# Mutants of a minibinder against a TraR/DksA family regulator

The target was a TraR/DksA family transcriptional regulator from Oceanospirillales.

Target sequence: MDYHSLKQRLKTRENELTQRIERIKQNMQQSANKDWSEQAQERENDEVMEALGHEAVQELRQVKQAIQRIDEDEYGTCEHCGQAIPEARLEIMPYTARCIRCADQQQAMNR

Starting binder sequence: SFREDLERFLEDIKRLVEEAKSSGDMEELARRTAEAIRRVEDKEARLVVEFYVMYGRRALAAGDLDKYLSIIERRLREVLDAQ

Predicted starting complex, target first:
Amino acid sequence: MDYHSLKQRLKTRENELTQRIERIKQNMQQSANKDWSEQAQERENDEVMEALGHEAVQELRQVKQAIQRIDEDEYGTCEHCGQAIPEARLEIMPYTARCIRCADQQQAMNR
Amino acid sequence: SFREDLERFLEDIKRLVEEAKSSGDMEELARRTAEAIRRVEDKEARLVVEFYVMYGRRALAAGDLDKYLSIIERRLREVLDAQ
């Protein structure tokens, strides 16, 4: 797998997520100026914006972790068992640090 | 690092909220929180902590410091503990 090209795509995604988080932050700041007649709608909108923002933050963490693993020559190696992560898995889940088996075990434990 | 900066900010905000509960000085809490955000070295971590501090803005405006801290801490821990 071409890690130089992958790292550039990850850095592009990092910038996109940072910009998205900034825009969500700005939207939440602007909503504080709405009049009383919109207060209930503003709380529902804030909850949606907070959920979208949190999701973007979680992906940003994953992107930064993947970049770090590339820099440390750990990308594509399962962090739990040390086996190679199949290239097909990395193509659909480029942020994963675990092979399918170890990822399934972690999901079962986190429930 | 990103993770280390989030962990340090979480420790800082806990201390700042406890001091504000003792002093009752909400303006000092706001000022020192802004200073703590500026000290975050990783720029993405700084954006994240600033973002989650804003999640607590209504609780802070209501003077509910326990809720303010609870909102910030829960969200930062979700980022720190996610895998």
């Amino acid at each position: 797998m071409d890690y130089h090209s992958l790292k550039q795509r990850l850095k592009t995604r990092e910038n996109e997520l940072t910009q998205r988080i900034e825009r969500i932050k700005q939207n939440m700041q602007q909503s504080a100026n709405k009049d009383w007649s919109e207060q209930a709608q503003e709380r529902e909108n804030d909850e949606v914006m907070e959920a979208l923002g949190h999701e973007a933050v979680q992906e940003l963490r994953q992107v930064k972790q993947a970049i770090q693993r590339i820099d440390e020559d750990e990308y594509g190696t399962c962090e739990h068992c040390g086996q190679a992560i199949p290239e097909a898995r990395l193509e659909i889940m480029p942020y994963t640090a675990r092979c399918i088996r170890c990822a399934d075990q972690q999901q079962a434990m986190n429930r | 690092s990103f993770r280390e900066d989030l962990e340090r900010f979480l420790e800082d905000i806990k201390r700042l909220v406890e001091e504000a509960k003792s002093s009752g000085d909400m303006e000092e809490l706001a000022r020192r929180t802004a200073e703590a955000i500026r000290r975050v070295e990783d720029k993405e971590a700084r954006l994240v902590v600033e973002f989650y501090v804003m999640y607590g803005r209504r609780a802070l405006a209501a003077g509910d410091l326990d809720k303010y801290l609870s909102i910030i801490e829960r969200r930062l821990r979700e980022v720190l503990d996610a895998q």

All structures and effects on binding were computed predictions, and none was measured in the laboratory.

## 1. Gln83→Thr

Gln83, the binder's last residue, only grazed target Arg61, Gln65, Glu79 and Gln106. The prediction was that replacing it with threonine left binding about the same. Thr83 formed a hydrogen bond with target Arg61, while binder Leu47 lost contact with target Thr18. The new bond at the chain's end apparently brought no net benefit, and the starting design remained the parent sequence.

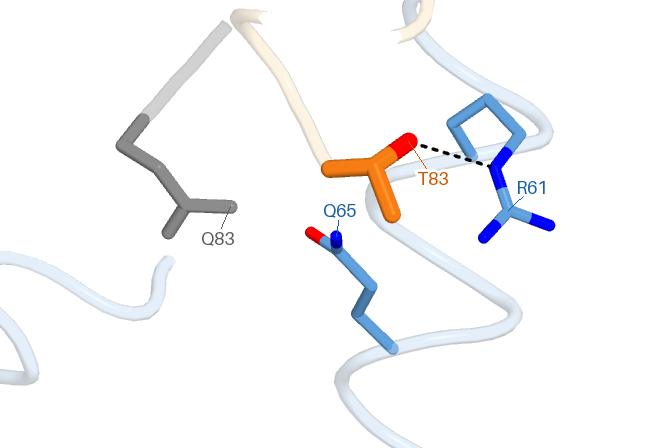
Gln83→Thr near target Arg61 and Gln65, with the old binder laid onto the new pose, the old side chain in gray, the new in orange and target residues in blue. Only one of the repeated predictions is pictured each time, with dashes for its possible hydrogen bonds; the description keeps to bonds found in a majority of the models.

## 2. Leu47→Glu and Gln83→Arg

Leu47, in the binder's third helix, rested against target Thr18, Ile21 and Glu22, whereas Gln83 was hardly engaged. Introducing both mutations into the parent sequence loosened its predicted grip. The complex could not be modelled reliably. Glutamate may have been a poor partner for the target's nonpolar Ile21 and acidic Glu22, but its effect was not separated from that of the arginine.

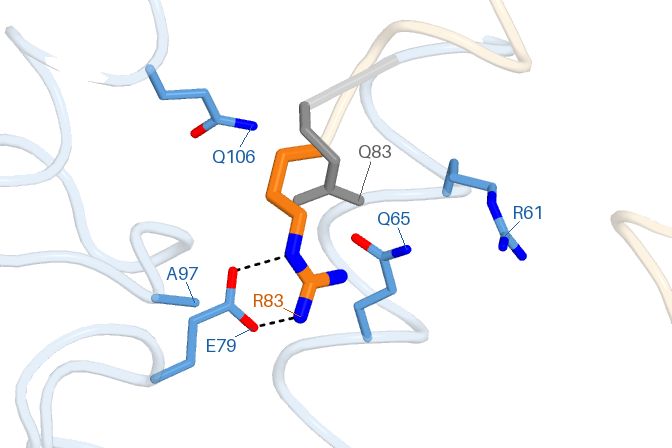
Gln83→Arg, shown with target Arg61, Gln65, Glu79 and Gln106.

## 3. Asp42→Tyr and Val48→Lys

Asp42, in a binder loop, formed a salt bridge with target Lys64, and Val48 in the third helix touched target Val57. The double mutant was predicted to bind far less tightly than the parent sequence. Its placement on the target was uncertain. Removing the charge pair or forcing a charged lysine against a hydrophobic valine could each have been responsible.

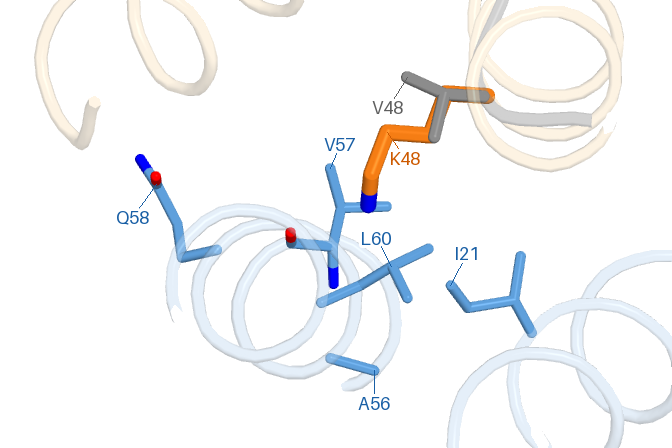
Val48→Lys overlaid on the parent pose, with target Ile21, Val57 and Leu60.

## 4. Phe51→His and Glu78→Asp

Binder Phe51 lay across target Ile21, Ile24, Lys25, Met28 and Gly53, while Glu78 in the fourth helix hydrogen-bonded to target His54. The calculation suggested that the two mutations weakened binding. No dependable structure emerged. The smaller, more polar histidine probably suited this largely hydrophobic patch less well, although the shorter reach of aspartate may also have mattered.

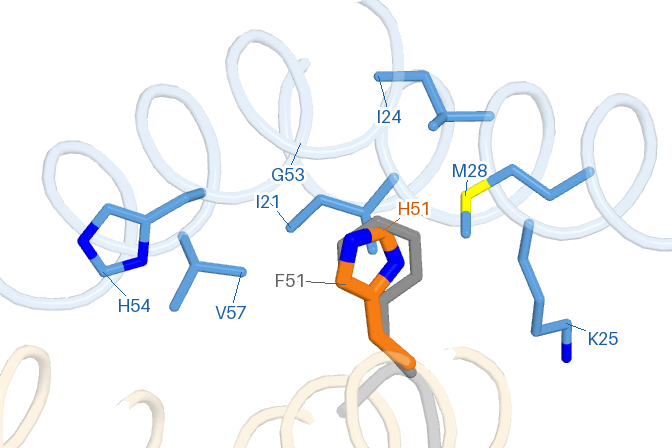
Phe51→His overlaid on the parent pose, among target Ile21, Ile24, Lys25, Met28 and Gly53.

## 5. Val48→Arg and Arg57→Ala

Binder Val48 contacted target Val57, and binder Arg57 formed a salt bridge with target Asp46 and a hydrogen bond to the backbone of target Met28. Making both substitutions greatly loosened the computed hold on the target. The new contacts could not be assigned. As in mutant 3, a long cation replaced a compact hydrophobic residue at position 48, a plausible cost, but alanine also lacked the groups that Arg57 had used.

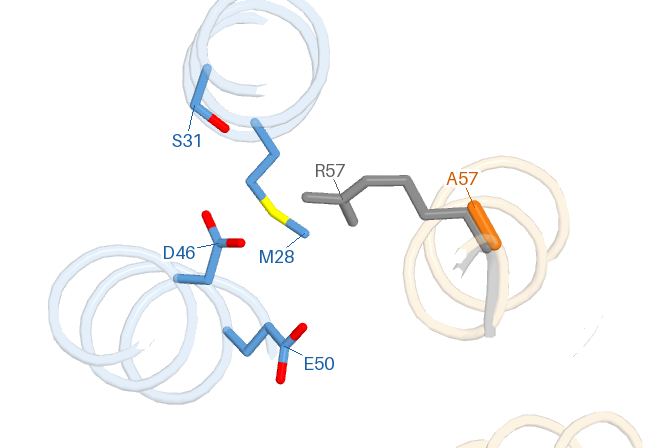
Arg57→Ala superimposed on the parent pose, with target Met28 and Asp46.

## 6. Phe2→Arg

Phe2, in the binder's first helix, leaned on target Arg61 and Lys64. Taken alone, the arginine mutant was expected to bind less tightly than the parent sequence. Its binding geometry was unresolved. A phenyl ring can lie along the hydrocarbon portions of basic side chains, whereas arginine presumably brought an unfavorable positive charge close to them.

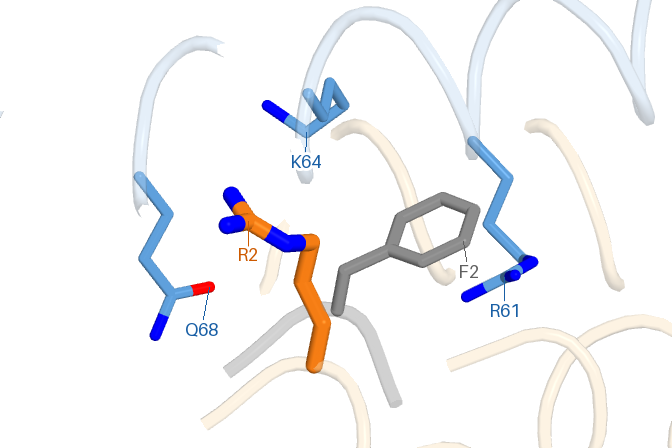
Phe2→Arg, shown with target Arg61, Lys64 and Gln68.

## 7. Leu47→Glu and Tyr55→Arg

Binder Leu47 covered the surface around target Ile21. Tyr55, farther along the same helix, touched target Met28 and Glu50 and hydrogen-bonded to the latter's backbone. The prediction for this pair was much weaker binding, with no trustworthy pose. The drop exceeded that of mutant 2, which shared Leu47→Glu, hinting that arginine was poorly tolerated at position 55 despite the nearby target acid.

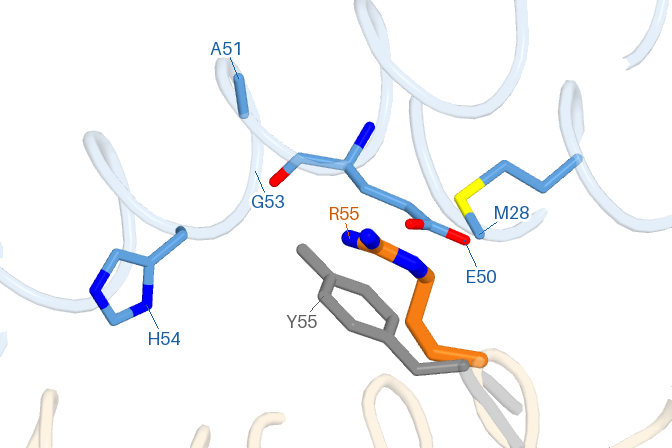
Tyr55→Arg overlaid on the parent pose, with target Met28, Glu50 and His54.

## 8. Leu47→Trp and Arg57→Tyr

Aromatic residues replaced binder Leu47, which met target Thr18, Ile21 and Glu22, and binder Arg57, which engaged target Met28 and Asp46. Adding them to the parent sequence sharply reduced its modelled grip. The mutant could not be positioned with confidence. Tryptophan may have been too bulky for the leucine site, and tyrosine could not have preserved the salt bridge.

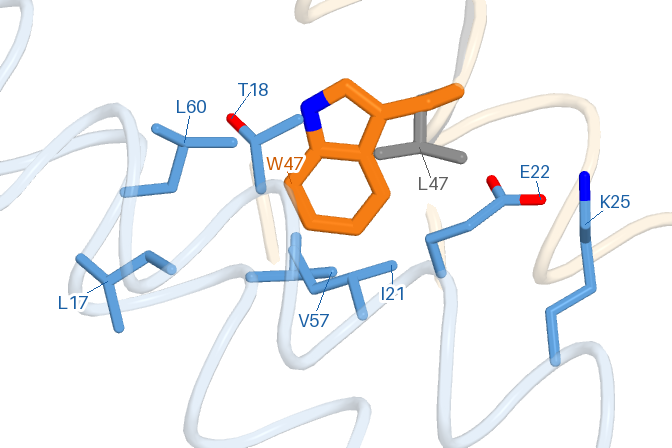
Leu47→Trp superimposed on the parent pose, with target Thr18, Ile21, Glu22 and Lys25.

## 9. Phe2→Leu and Tyr55→Arg

Binder Phe2 lay against target Arg61 and Lys64, and binder Tyr55 against target Met28 and Glu50. The mutant lacking both rings was predicted to bind far less tightly. It gave no reliable view of the interface. A second large loss involving Arg55 added to the suspicion against that residue, though leucine may also have covered less surface than phenylalanine.

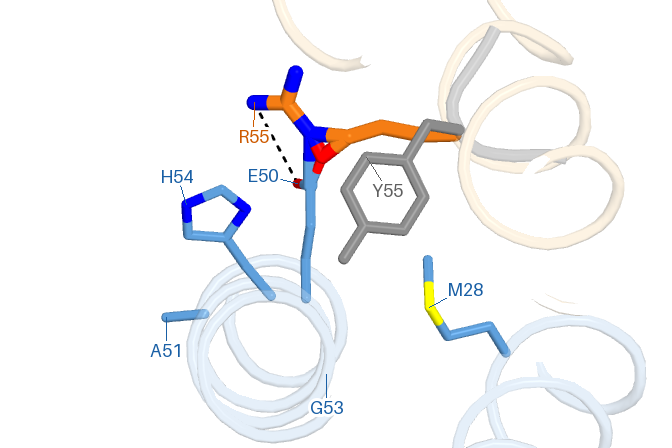
Tyr55→Arg, shown with target Met28, Glu50, Gly53 and His54.

## 10. Leu47→Tyr and Gln83→Trp

This mutant enlarged both binder Leu47, seated on target Thr18, Ile21 and Glu22, and the lightly engaged terminal Gln83. The calculation indicated that binding was greatly weakened. The arrangement of the complex was too uncertain to explain the loss. Crowding by a ring at position 47 would agree with mutant 8, but neither mutation was tested alone. The starting design was still the parent sequence.

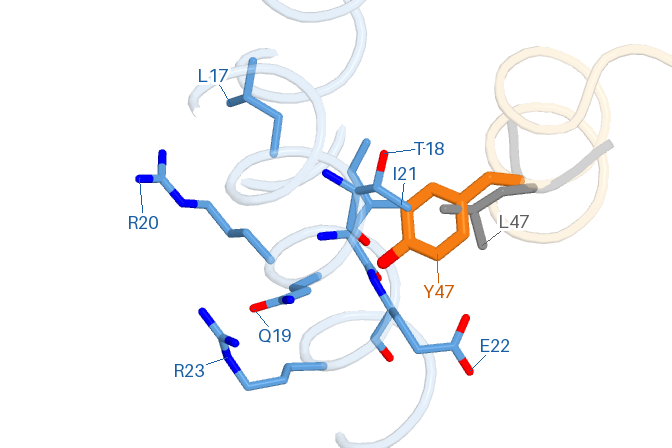
Leu47→Tyr overlaid on the parent pose, with target Thr18, Ile21 and Glu22.

## 11. Arg75→Asn

Arg75, in the binder's fourth helix, made only glancing contact with target His54. Placing asparagine there improved the predicted grip, and this mutant became the parent sequence. Asn75 hydrogen-bonded to His54, suggesting that a short, neutral amide fitted beside the histidine better than a long cation.

Other contacts shifted as well. Binder Phe51 reached target Glu50 and His54 but left Ile24, binder Glu44 gained a hydrogen bond to target Thr18, and binder Phe2 lost contact with target Arg61.

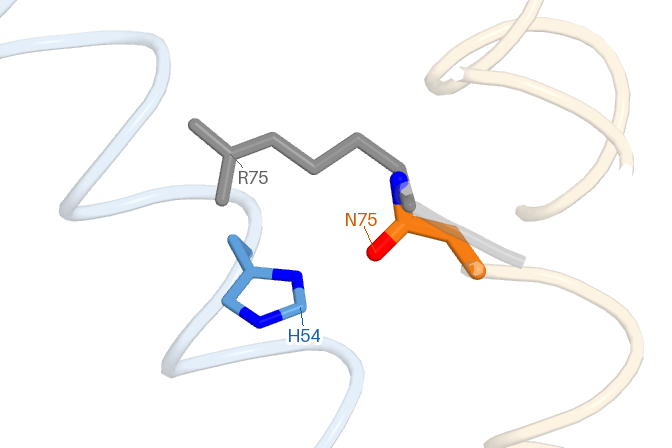
Arg75→Asn, shown with target His54.

## 12. Phe2→Glu and Arg58→Val

Binder Phe2 now rested on target Lys64, while binder Arg58 paired with target Asp46 close to the like charge of target Arg43. The double mutant was expected to bind far less tightly than the new parent sequence. Glu2 formed salt bridges with target Arg61 and Lys64, Val58 touched target Arg43, and binder Phe51 lost target Met28. The new charge pairs apparently could not make up for losing the phenyl ring, the bridge to Asp46, or both.

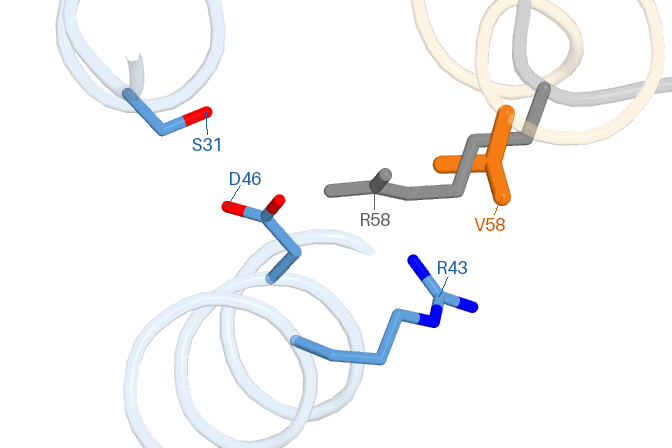
Arg58→Val, shown with target Ser31, Arg43 and Asp46.

## 13. Asp12→Glu and Glu44→Lys

Asp12, in the binder's first helix, had no consistent contact with the target. Binder Glu44 bridged to target Lys64 and hydrogen-bonded to target Thr18, but also sat against the similarly charged target Glu14. The prediction was that these mutations weakened binding substantially.

Glu12 remained unengaged, while Lys44 formed a salt bridge with Glu14 and gave up the bonds to Lys64 and Thr18. Position 44 was therefore the likelier cause, and its original partners seemed to matter more than relief of the repulsion.

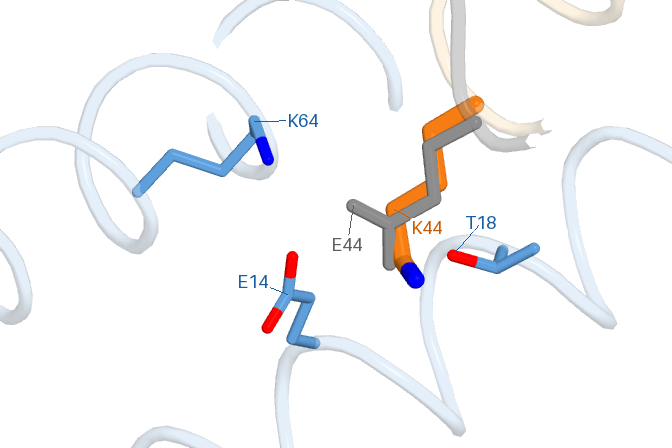
Glu44→Lys, shown with target Glu14, Thr18 and Lys64.

## 14. Tyr55→Gln and Gln83→Trp

In the parent sequence, Tyr55 contacted target Glu50, and Gln83 merely brushed target Gln65 and Glu79. Introducing both mutations tightened the computed hold on the target, and both were carried forward. Gln55 kept the Glu50 contact. Trp83 spread across target Arg61, Lys64 and Gln65, with its backbone hydrogen-bonded to Gln65.

The broad indole ring lying on these long side chains offered a plausible explanation, although the contribution of Gln55 was not isolated. Because mutant 10 also contained Trp83, its loss now pointed more toward Leu47→Tyr.

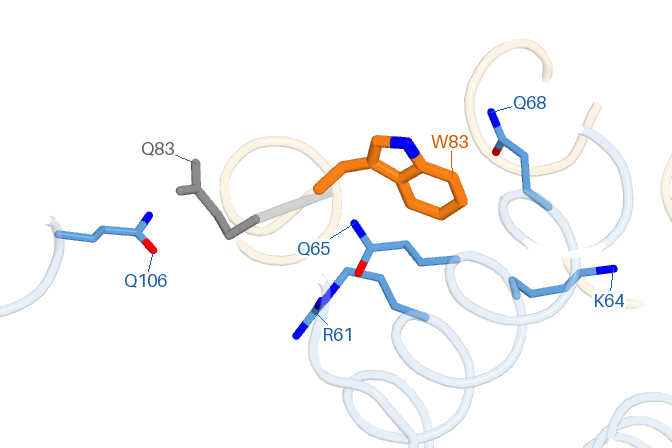
Gln83→Trp, shown with target Arg61, Lys64, Gln65 and Gln68.

## 15. Phe2→His

Binder Phe2 still lay against target Lys64 in the updated parent sequence. With histidine as its only change, the mutant was predicted to bind far less tightly. His2 made no persistent target contact, and binder Phe51, Met54 and Glu78 lost interactions with target Ile24, Lys25 and His54, respectively. Together with the earlier substitutions, this suggested that position 2 favored a large, nonpolar ring.

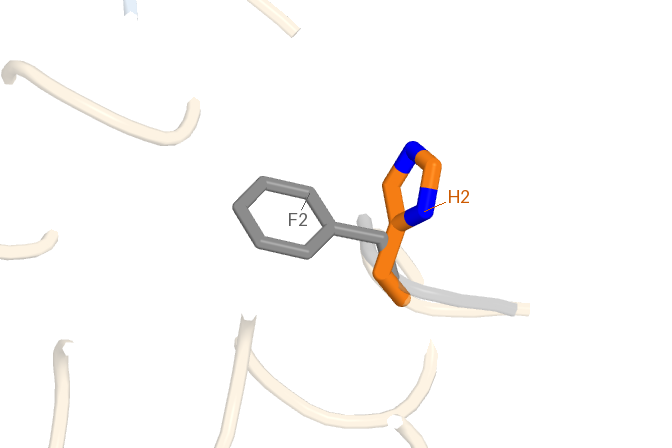
Phe2→His with the old binder laid onto the new pose and no target residue near enough to be drawn.

## 16. Phe51→Trp

Binder Phe51 sat on target Ile21, Ile24, Glu50 and Gly53. The calculation suggested that tryptophan left binding essentially unchanged, and it was not retained. Trp51 kept those contacts and extended to target Lys25, Met28 and Val57, but binder Glu78 lost both its hydrogen bond and its packing with target His54. The gain at one site may have been offset at the other.

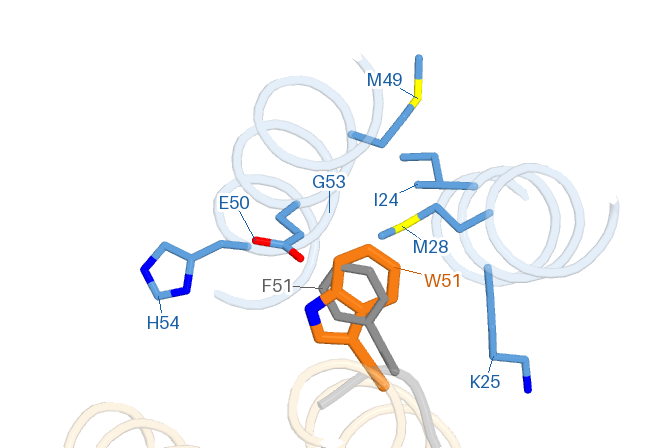
Phe51→Trp among target Ile24, Lys25, Met28, Glu50 and Gly53.

## 17. Asp42→Trp

Binder Asp42 had maintained its salt bridge with target Lys64. Substituting tryptophan into the parent sequence severely loosened its predicted grip. No credible model of the complex was obtained. Loss of the negative charge, added bulk in the loop, or both could account for the result, and the same reasoning would apply to Asp42→Tyr in mutant 3.

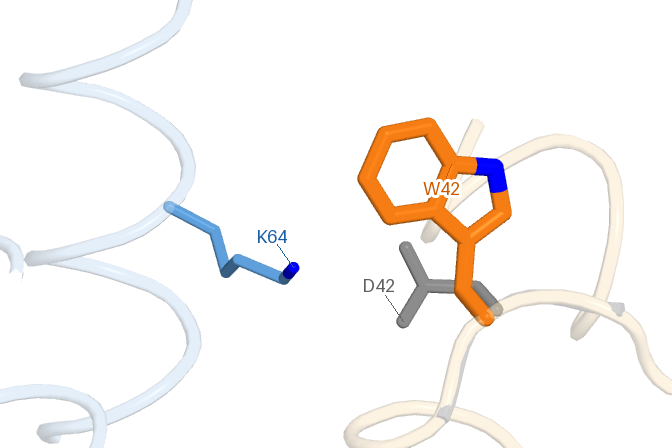
Asp42→Trp overlaid on the parent pose, with target Lys64.

## The best design and the preferences of the target

Mutant 14 was the best design overall. It carried Tyr55→Gln, Arg75→Asn and Gln83→Trp, gave a confidently modelled interface, and was predicted to bind far better than the starting design.

Final binder sequence: SFREDLERFLEDIKRLVEEAKSSGDMEELARRTAEAIRRVEDKEARLVVEFYVMQGRRALAAGDLDKYLSIIERNLREVLDAW

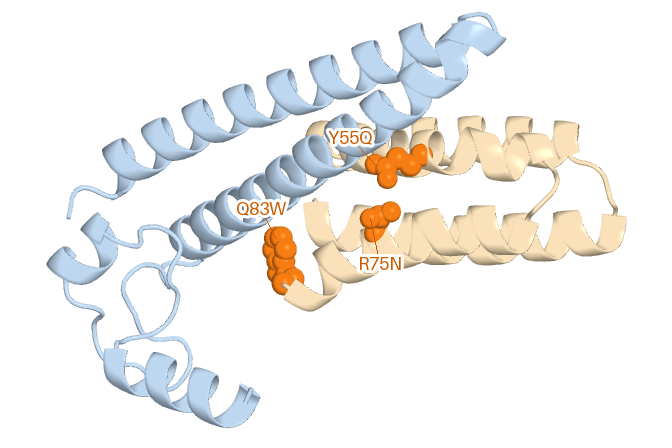
The final complex, with the target in pale blue, the binder in pale orange and the side chains that differ from the start as orange spheres.

The predictions favored a hydrophobic face on the binder's third helix, where Leu47, Val48, Phe51 and Met54 covered target Ile21, Ile24, Met28 and Val57. Position 51 accepted either phenylalanine or tryptophan. Polar groups suited target His54, which hydrogen-bonded to binder Tyr52 and Glu78 and, when it was first introduced, Asn75. Complementary charges surrounded this core: binder Asp42 and Glu44 paired with target Lys64, binder Glu50 with target Lys25, and binder Arg57 and Arg58 with target Asp46. The long side chains of target Arg61, Lys64 and Gln65 also served as a packing surface, best matched by phenylalanine at binder position 2 and tryptophan at 83, the latter accompanied by a neutral glutamine at 55.

The predictions argued most directly against arginine or histidine at binder position 2 and tryptophan at 42. On the less certain evidence of double mutants, they also disfavored charge reversal at 44, an acid or a bulky ring at 47, positive charge at 48 or 55, histidine at 51, and removal of the arginines at 57 and 58. New salt bridges or broader packing brought no predicted benefit in mutants 12, 13 and 16, each of which also gave up established contacts.